The target was a bacterial MobA/VirD2-like nuclease domain-containing protein.

Target sequence: MAYTKIHAITATVDKAVAYICNPDKTDESIYISSYACAPETAAIDFKYTLDHCRENSPNKAYHLIQAFAPGEVSFEEAHQIGKELADKVLEGKYSYVVTTHIDKGHVHNHIIFCAADNIERKR

Starting minibinder sequence: SEELMRYQLSVQVIMIKMAMLAGSGKELAKLRNKNGEPFTTPKEVFEAVKKFVKSQPPSKDSKKFLKEILEFLKKQGGNEEVLEIFKKNIAAMQ

Computed backbone of the complex, before any changes:
């Protein structure tokens, strides 16, 4: 059964996005997806939304990790599940990047999403 | 199966939204019954959510979030008596 973790990102959004998009941890670009941003410019896209946010908070983004047991899902299934999780949690209001990694037979999804929504510009 | 996977995904959505409501960002534990197994019924999920809500101070955003959880539990075939208790708890959080 999969489990999840979440933590706030307060300073280094560009480094966090670069880390989860590391080619050594993703099976080429087909296991990287985004919403309302591009993976290559996500930190800039998030900064724009945050700079226009009415609320002041140290949280710039959130990093969500979804881990699967060995053999629980295929790589492609895991990626679709990660996108579904993001869509259901964020309801189309927040920009995000989703990547799927495999490490020692364990499949993980990483989801980084903006702390402010795109529509109301609030946290 | 596909049905089990969709149920587990829905539980993860609830757990993540609860963590965001709490503002902690802490690692979420998997929802498990008293035997350490994944929940198999909406009633078990409701009891876990009820315990979580009781452990959190009231907040202005929690009422909206609890309504979303209530709608999820209704779609999963939740017991009407349990749902009414949940509705009363939401009203009391004004």
């Amino acid at each position: 059964m999969a489990y999840t973790k979440i933590h706030a990102i307060t300073a280094t959004v560009d480094k966090a996005v670069a880390y989860i998009c590391n080619p050594d941890k993703t099976d080429e670009s087909i296991y990287i997806s985004s919403y309302a941003c591009a993976p290559e410019t996500a930190a800039i896209d998030f900064k724009y939304t945050l700079d226009h946010c009415r609320e002041n908070s140290p949280n710039k983004a959130y990093h969500l990790i979804q881990a699967f047991a060995p053999g629980e899902v295929s790589f492609e299934e895991a990626h679709q599940i990660g996108k579904e999780l993001a869509d259901k949690v964020l309801e189309g209001k927040y920009s995000y990047v989703v990547t799927t990694h495999i490490d020692k037979g364990h499949v993980h999804n990483h989801i980084i999403f903006c702390a402010a929504d795109n529509i109301e510009r609030k946290r | 199966s596909e049905e089990l996977m969709r149920y587990q995904l829905s539980v993860q959505v609830i757990m993540i939204k609860m963590a965001m409501l709490a503002g902690s960002g802490k690692e979420l534990a998997k929802l498990r019954n008293k035997n350490g197994e994944p929940f198999t019924t909406p009633k078990e999920v409701f009891e876990a959510v009820k315990k979580f809500v009781k452990s959190q101070p009231p907040s202005k955003d929690s009422k909206k979030f609890l309504k979303e959880i209530l709608e999820f539990l209704k779609k999963q075939g939740g017991n009407e008596e349990v749902l009414e208790i949940f509705k009363k708890n939401i009203a009391a959080m004004q």

All structures and binding outcomes described here were computed, not measured.

The first variant was S10->K, in the binder's first helix, where the serine had no steady contact with the target. For predicted binding, the swap was beneficial, and this variant became the current lead. The lysine made no steady contact either, but binder L28 and L31 now packed on target Y62 and T4, and binder D61 formed a salt bridge with target K122. The benefit was presumably indirect.

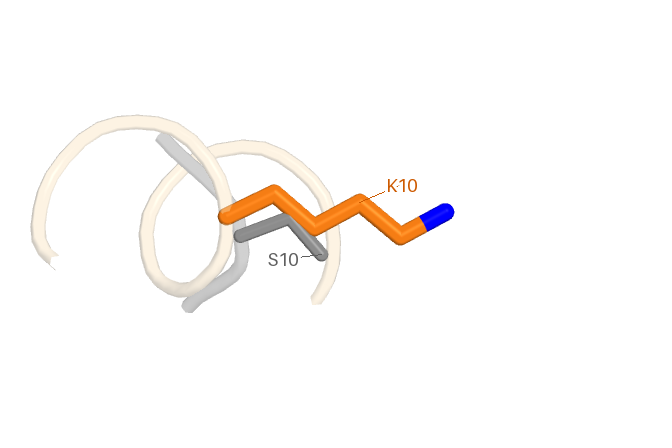
S10->K, with the old side chain gray and the new one orange; target residues are blue in close-ups, but none is near enough to appear here. Each close-up shows one of several predicted models, with close polar atoms joined by dashes; some don't hold up in repeat predictions, and the text doesn't count them.

Next came M20->T/R32->V. M20, in the first helix, had rested against target F113, and R32, in a loop, against target Y3. The pair lowered predicted affinity and was dropped. The model could no longer place the binder confidently. Both replacements were shorter and may have failed to reach their aromatic partners, but their effects could not be separated.

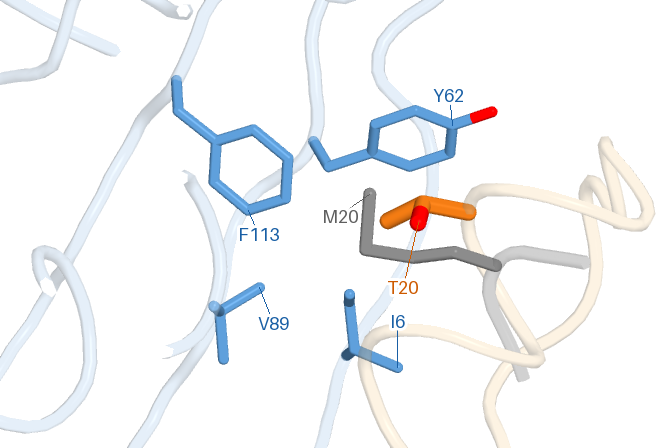
M20->T with target I6, Y62, V89 and F113.

E68->M replaced a glutamate in the binder's fourth helix that lay near the like-charged target E91. The modelled binding was worse than that of the current lead, which stayed in place. The methionine found no steady partner. Binder M20 gained target L90 and Y94, while binder L31 lost target T4. Removing an apparent repulsion had not helped, and the contacts did not say why.

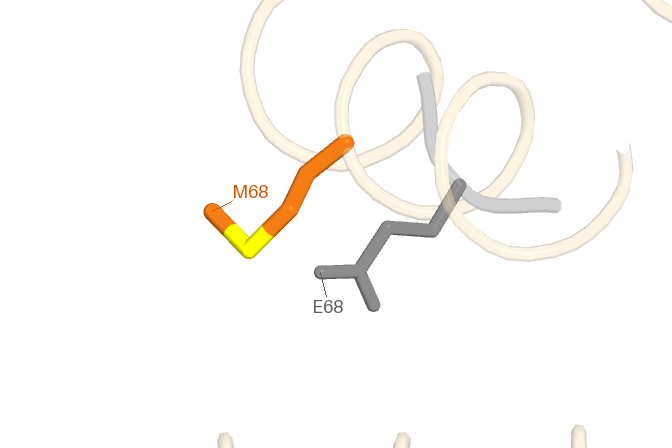
E68->M, with the old binder laid onto the new pose and no target residue close enough to draw.

I16->W altered a first-helix residue that had nestled against target L64, L85 and V89. According to the prediction, it made the binder far worse at holding the target, and it was discarded. No reliable pose emerged. Tryptophan's large, rigid ring was probably too much for this hydrophobic patch between a target strand and helix.

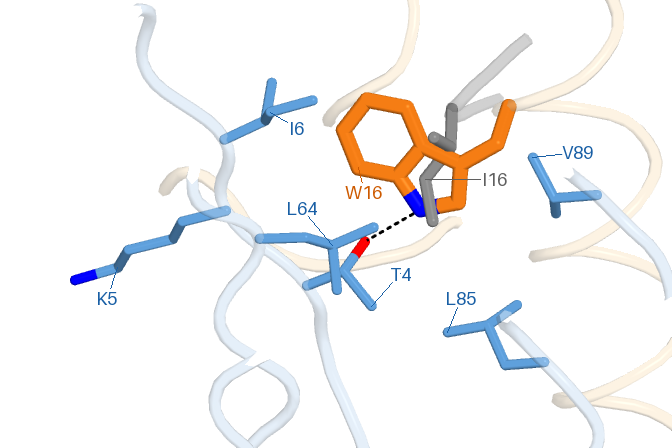
I16->W with target I6, L64, L85 and V89.

I16->M put methionine in place of the same isoleucine, against target L64, L85 and V89. The predicted call was reduced binding, so isoleucine stayed. Methionine kept L64 and V89 and traded L85 for target I6, while binder L28 lost target Y62. Being hydrophobic was apparently not enough: a long, flexible chain may have fitted less snugly than a compact, branched one.

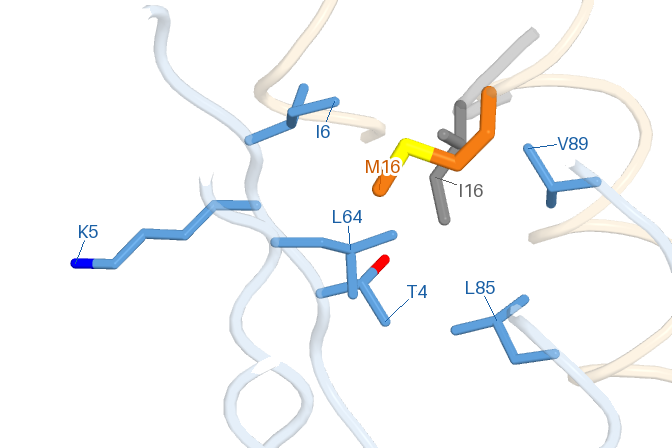
I16->M with target I6, L64, L85 and V89.

K63->Q/L70->K changed two residues of the binder's fourth helix, neither in steady contact with the target. The pair was highly beneficial for predicted binding and gave the new current lead. Neither new side chain engaged the target, but the pose shifted. Binder I16 and A19 settled against target I6, and binder M20 reached target L90. Binder I16, L28 and L31 lost target L85, Y62 and T4, respectively. The reseated first helix may explain the gain, though neither swap could be credited alone.

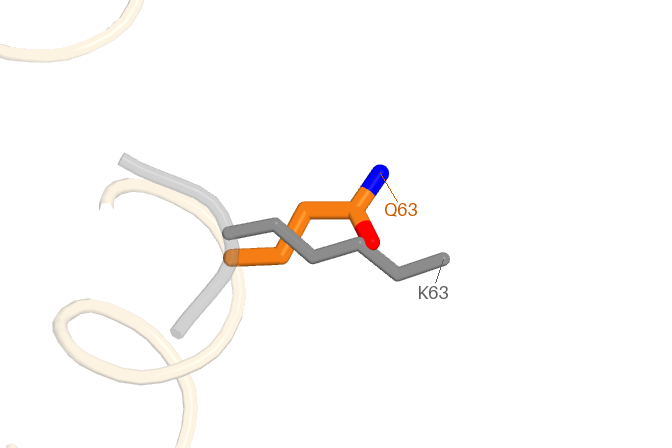
K63->Q, with no target residue close enough to draw.

K60->P, also in the fourth helix, replaced a lysine with no lasting target contact. It left predicted affinity about unchanged and was not kept. Proline made no steady contact either, although binder L9 picked up target K88 and binder N89 picked up target Y3. Proline often disrupts helices, but this one sat near the helix's start, where it is usually easier to accommodate.

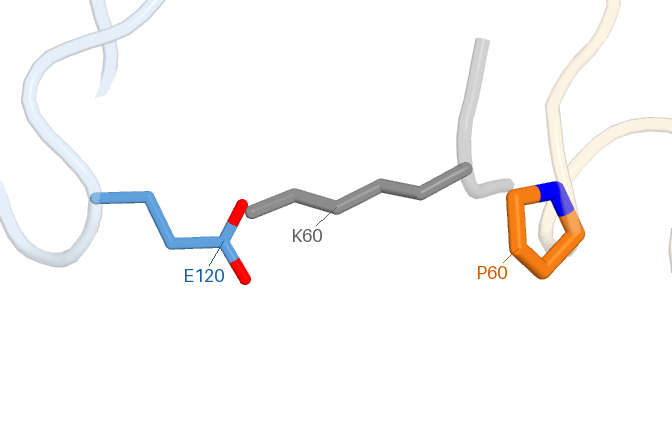
K60->P with target E120.

I85->A shortened a residue of the binder's fifth helix that had no steady partner on the target. The computed binding was better than that of the current lead, and the swap was carried forward. Alanine also stayed out of contact, while binder M5 gained target F68 and binder N89 gained target Y3. A smaller side chain may have let the helices settle more favorably. Still, the N89 contact had also appeared with K60->P, without benefit.

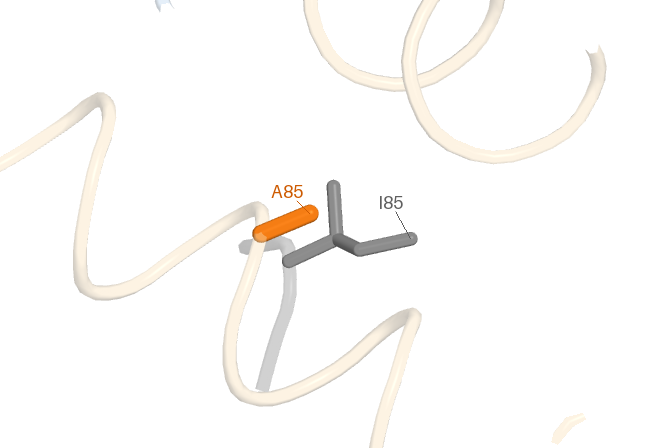
I85->A, with no target residue close enough to draw.

In M20->Q/G23->K, the binder's methionine had been lying against target L90, Y94 and F113, and the loop glycine had made a backbone hydrogen bond to target N59. According to the prediction, the pair left the binder much worse at holding the target, and it was set aside. Q20 retained only F113. K23 preserved the hydrogen bond and added a salt bridge to target E55. A polar amide plausibly suited the hydrophobic cluster poorly, though the lysine could also have contributed to the loss.

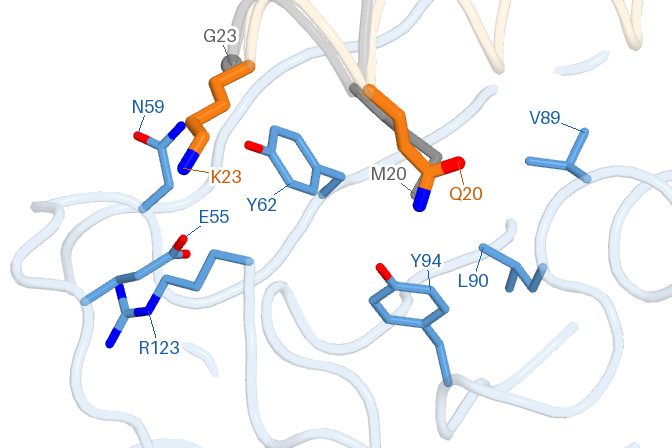
M20->Q/G23->K with target E55, N59, Y62, L90 and Y94.

G23->L changed that loop glycine alone, whose backbone had bonded to target N59. The prediction was sharply reduced binding, and glycine was retained. Leucine lost the bond and found no other steady contact. Binder Q12 gained a hydrogen bond to the backbone of target A2, and binder I16 moved from target I6 toward T4 and L85. Binder M5 and M20 lost target F68 and L90. Losing the loop's anchor may have unsettled the whole first helix.

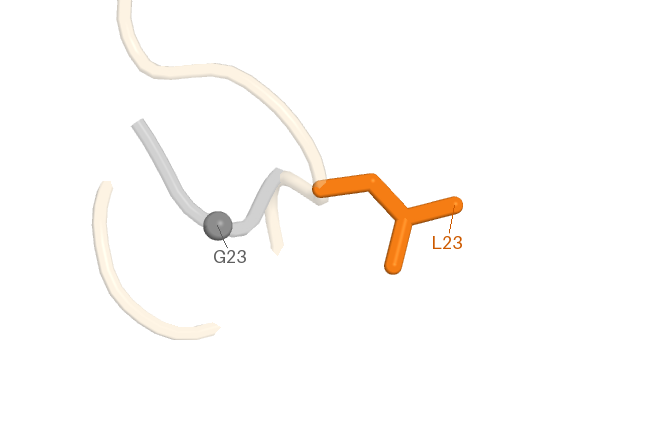
G23->L, with the old binder laid onto the new pose and no target residue close enough to draw.

N33->D replaced a binder loop residue with no steady hold on the target. For predicted binding it was inconsequential, and the current lead stood. The aspartate likewise had no partner, so its added charge probably mattered little.

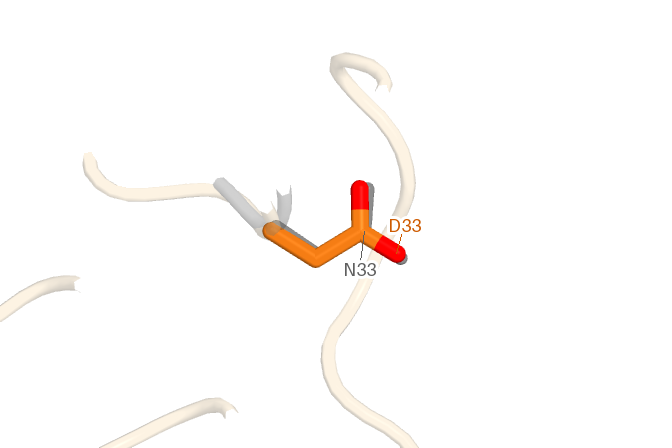
N33->D, with no target residue close enough to draw.

Q8->E/K17->M altered two first-helix residues. Q8 had touched target M1, while K17 had leaned on target V89 and formed a salt bridge with target E91. Together the swaps greatly lowered predicted affinity and were rejected. The binder's placement became uncertain. Methionine could not make the salt bridge, and both swaps made the helix more negative against a surface bearing several glutamates. Either or both could have been responsible.

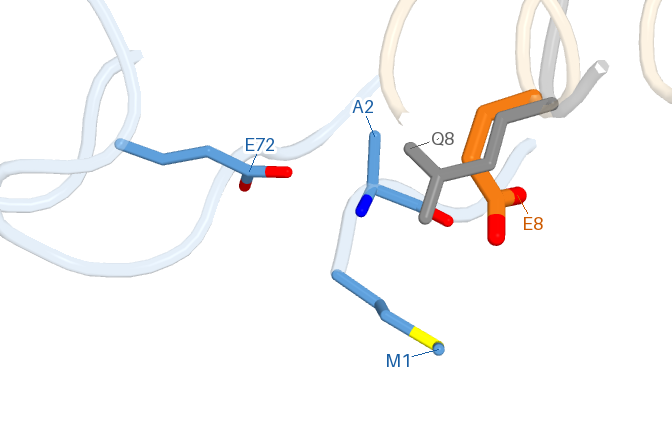
Q8->E with target M1, A2 and E72.

M5->I sat early in the binder's first helix, where methionine had packed against target F68 and E72. Computed binding was about equal to that of the current lead, so methionine remained. Isoleucine only grazed target V73 and I81. Giving up the old contacts cost little, suggesting that this end of the helix contributed modestly.

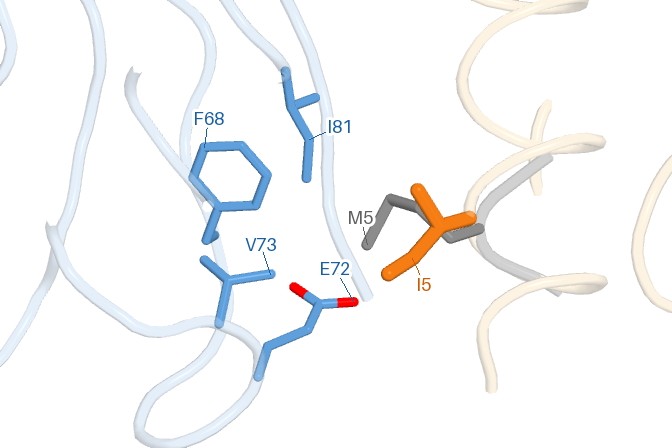
M5->I with target F68, E72, V73 and I81.

G78->K added a side chain at a binder loop position without steady target contact. According to the prediction, the binder was neither better nor worse at holding the target, and the swap was not adopted. The lysine found no partner, consistent with a site outside the interface.

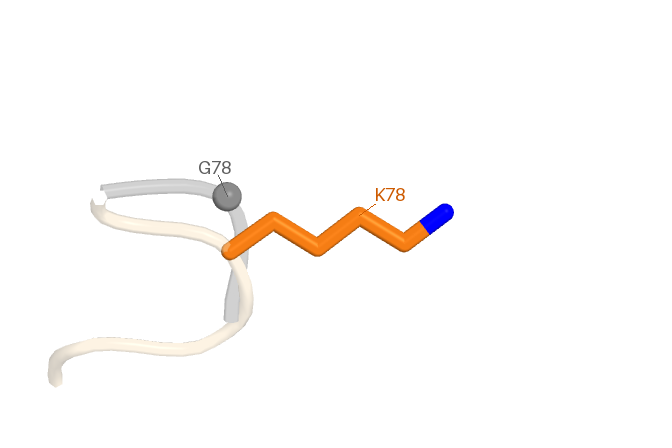
G78->K, with no target residue close enough to draw.

G23->H returned to the loop glycine and its backbone bond to target N59. The predicted call was little change in binding, and the current lead was kept. Histidine preserved the bond, so the position evidently had room for a side chain. Comparison with leucine suggested that the bond mattered more than glycine itself, although it had not been enough to rescue M20->Q/G23->K.

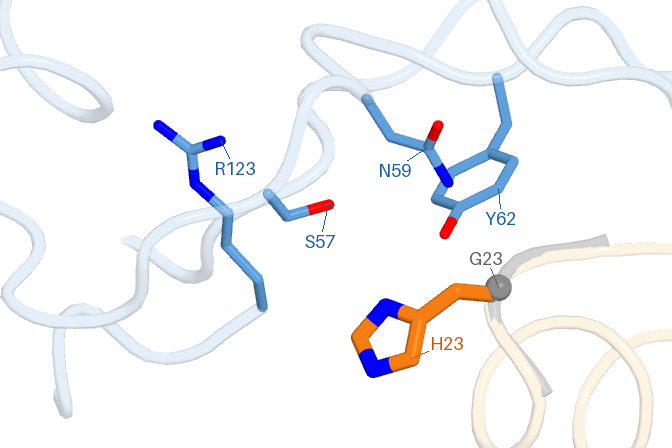
G23->H with target S57, N59, Y62 and R123.

I16->T replaced the first-helix isoleucine, which now lay against target I6, L64 and V89. For predicted binding, the swap made little difference and was not taken up. Threonine kept L64 and V89 but lost I6. Like isoleucine, and unlike methionine or tryptophan, it branches right next to the backbone, so compact shape may have counted for more than hydrophobicity here.

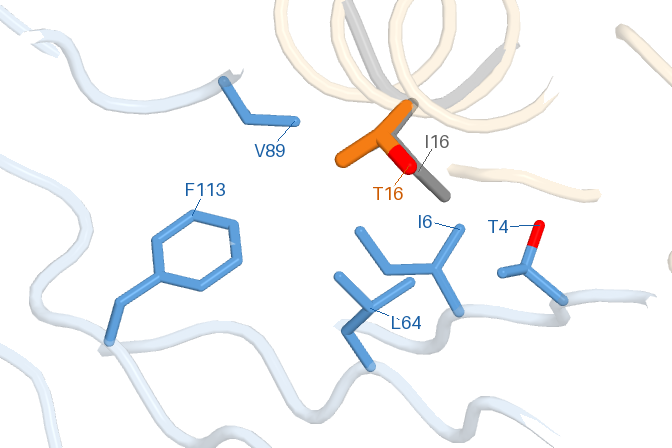
I16->T with target T4, I6, L64, V89 and F113.

The best design overall carried S10->K/K63->Q/L70->K/I85->A. It had a confidently modelled interface and was predicted to bind far better than the start, although none of its new side chains steadily touched the target.

Final sequence: SEELMRYQLKVQVIMIKMAMLAGSGKELAKLRNKNGEPFTTPKEVFEAVKKFVKSQPPSKDSQKFLKEIKEFLKKQGGNEEVLEAFKKNIAAMQ

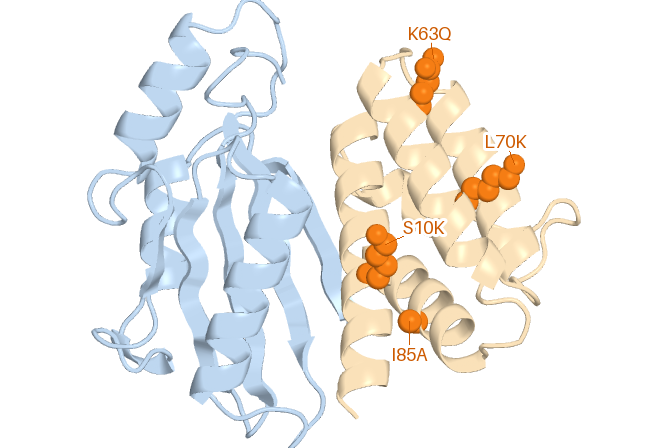
The final complex, with the target pale blue, the binder pale orange and the side chains that differ from the start as orange spheres.

Against this target, the predictions favored a binder whose first helix carried most of the interface. Binder L9, V13 and I16 covered the target helix bearing L85 and V89, and binder Q12 hydrogen-bonded to target Q66. Position 16 preferred a compact, branched residue, isoleucine or threonine, over methionine and especially tryptophan. Long, hydrophobic M20 against target L90, Y94 and F113 looked worth keeping, as did positively charged K17 beside target E91, though both were changed only in paired swaps. Position 23 accepted glycine or histidine, with its backbone bonded to target N59, while position 5 accepted methionine or isoleucine. The fifth helix added a second grip: binder K88, N89, A92 and M93 lay along target M1 and Y3 through I6, with N89 hydrogen-bonding to T4.

The predictions argued against bulk at binder position 16, leucine at 23 and methionine at 68, and more tentatively against polar residues at 20 or losing the charge at 17. They favored keeping the existing contact residues and tuning the positions around them, which appeared to influence how the binder sat on the target.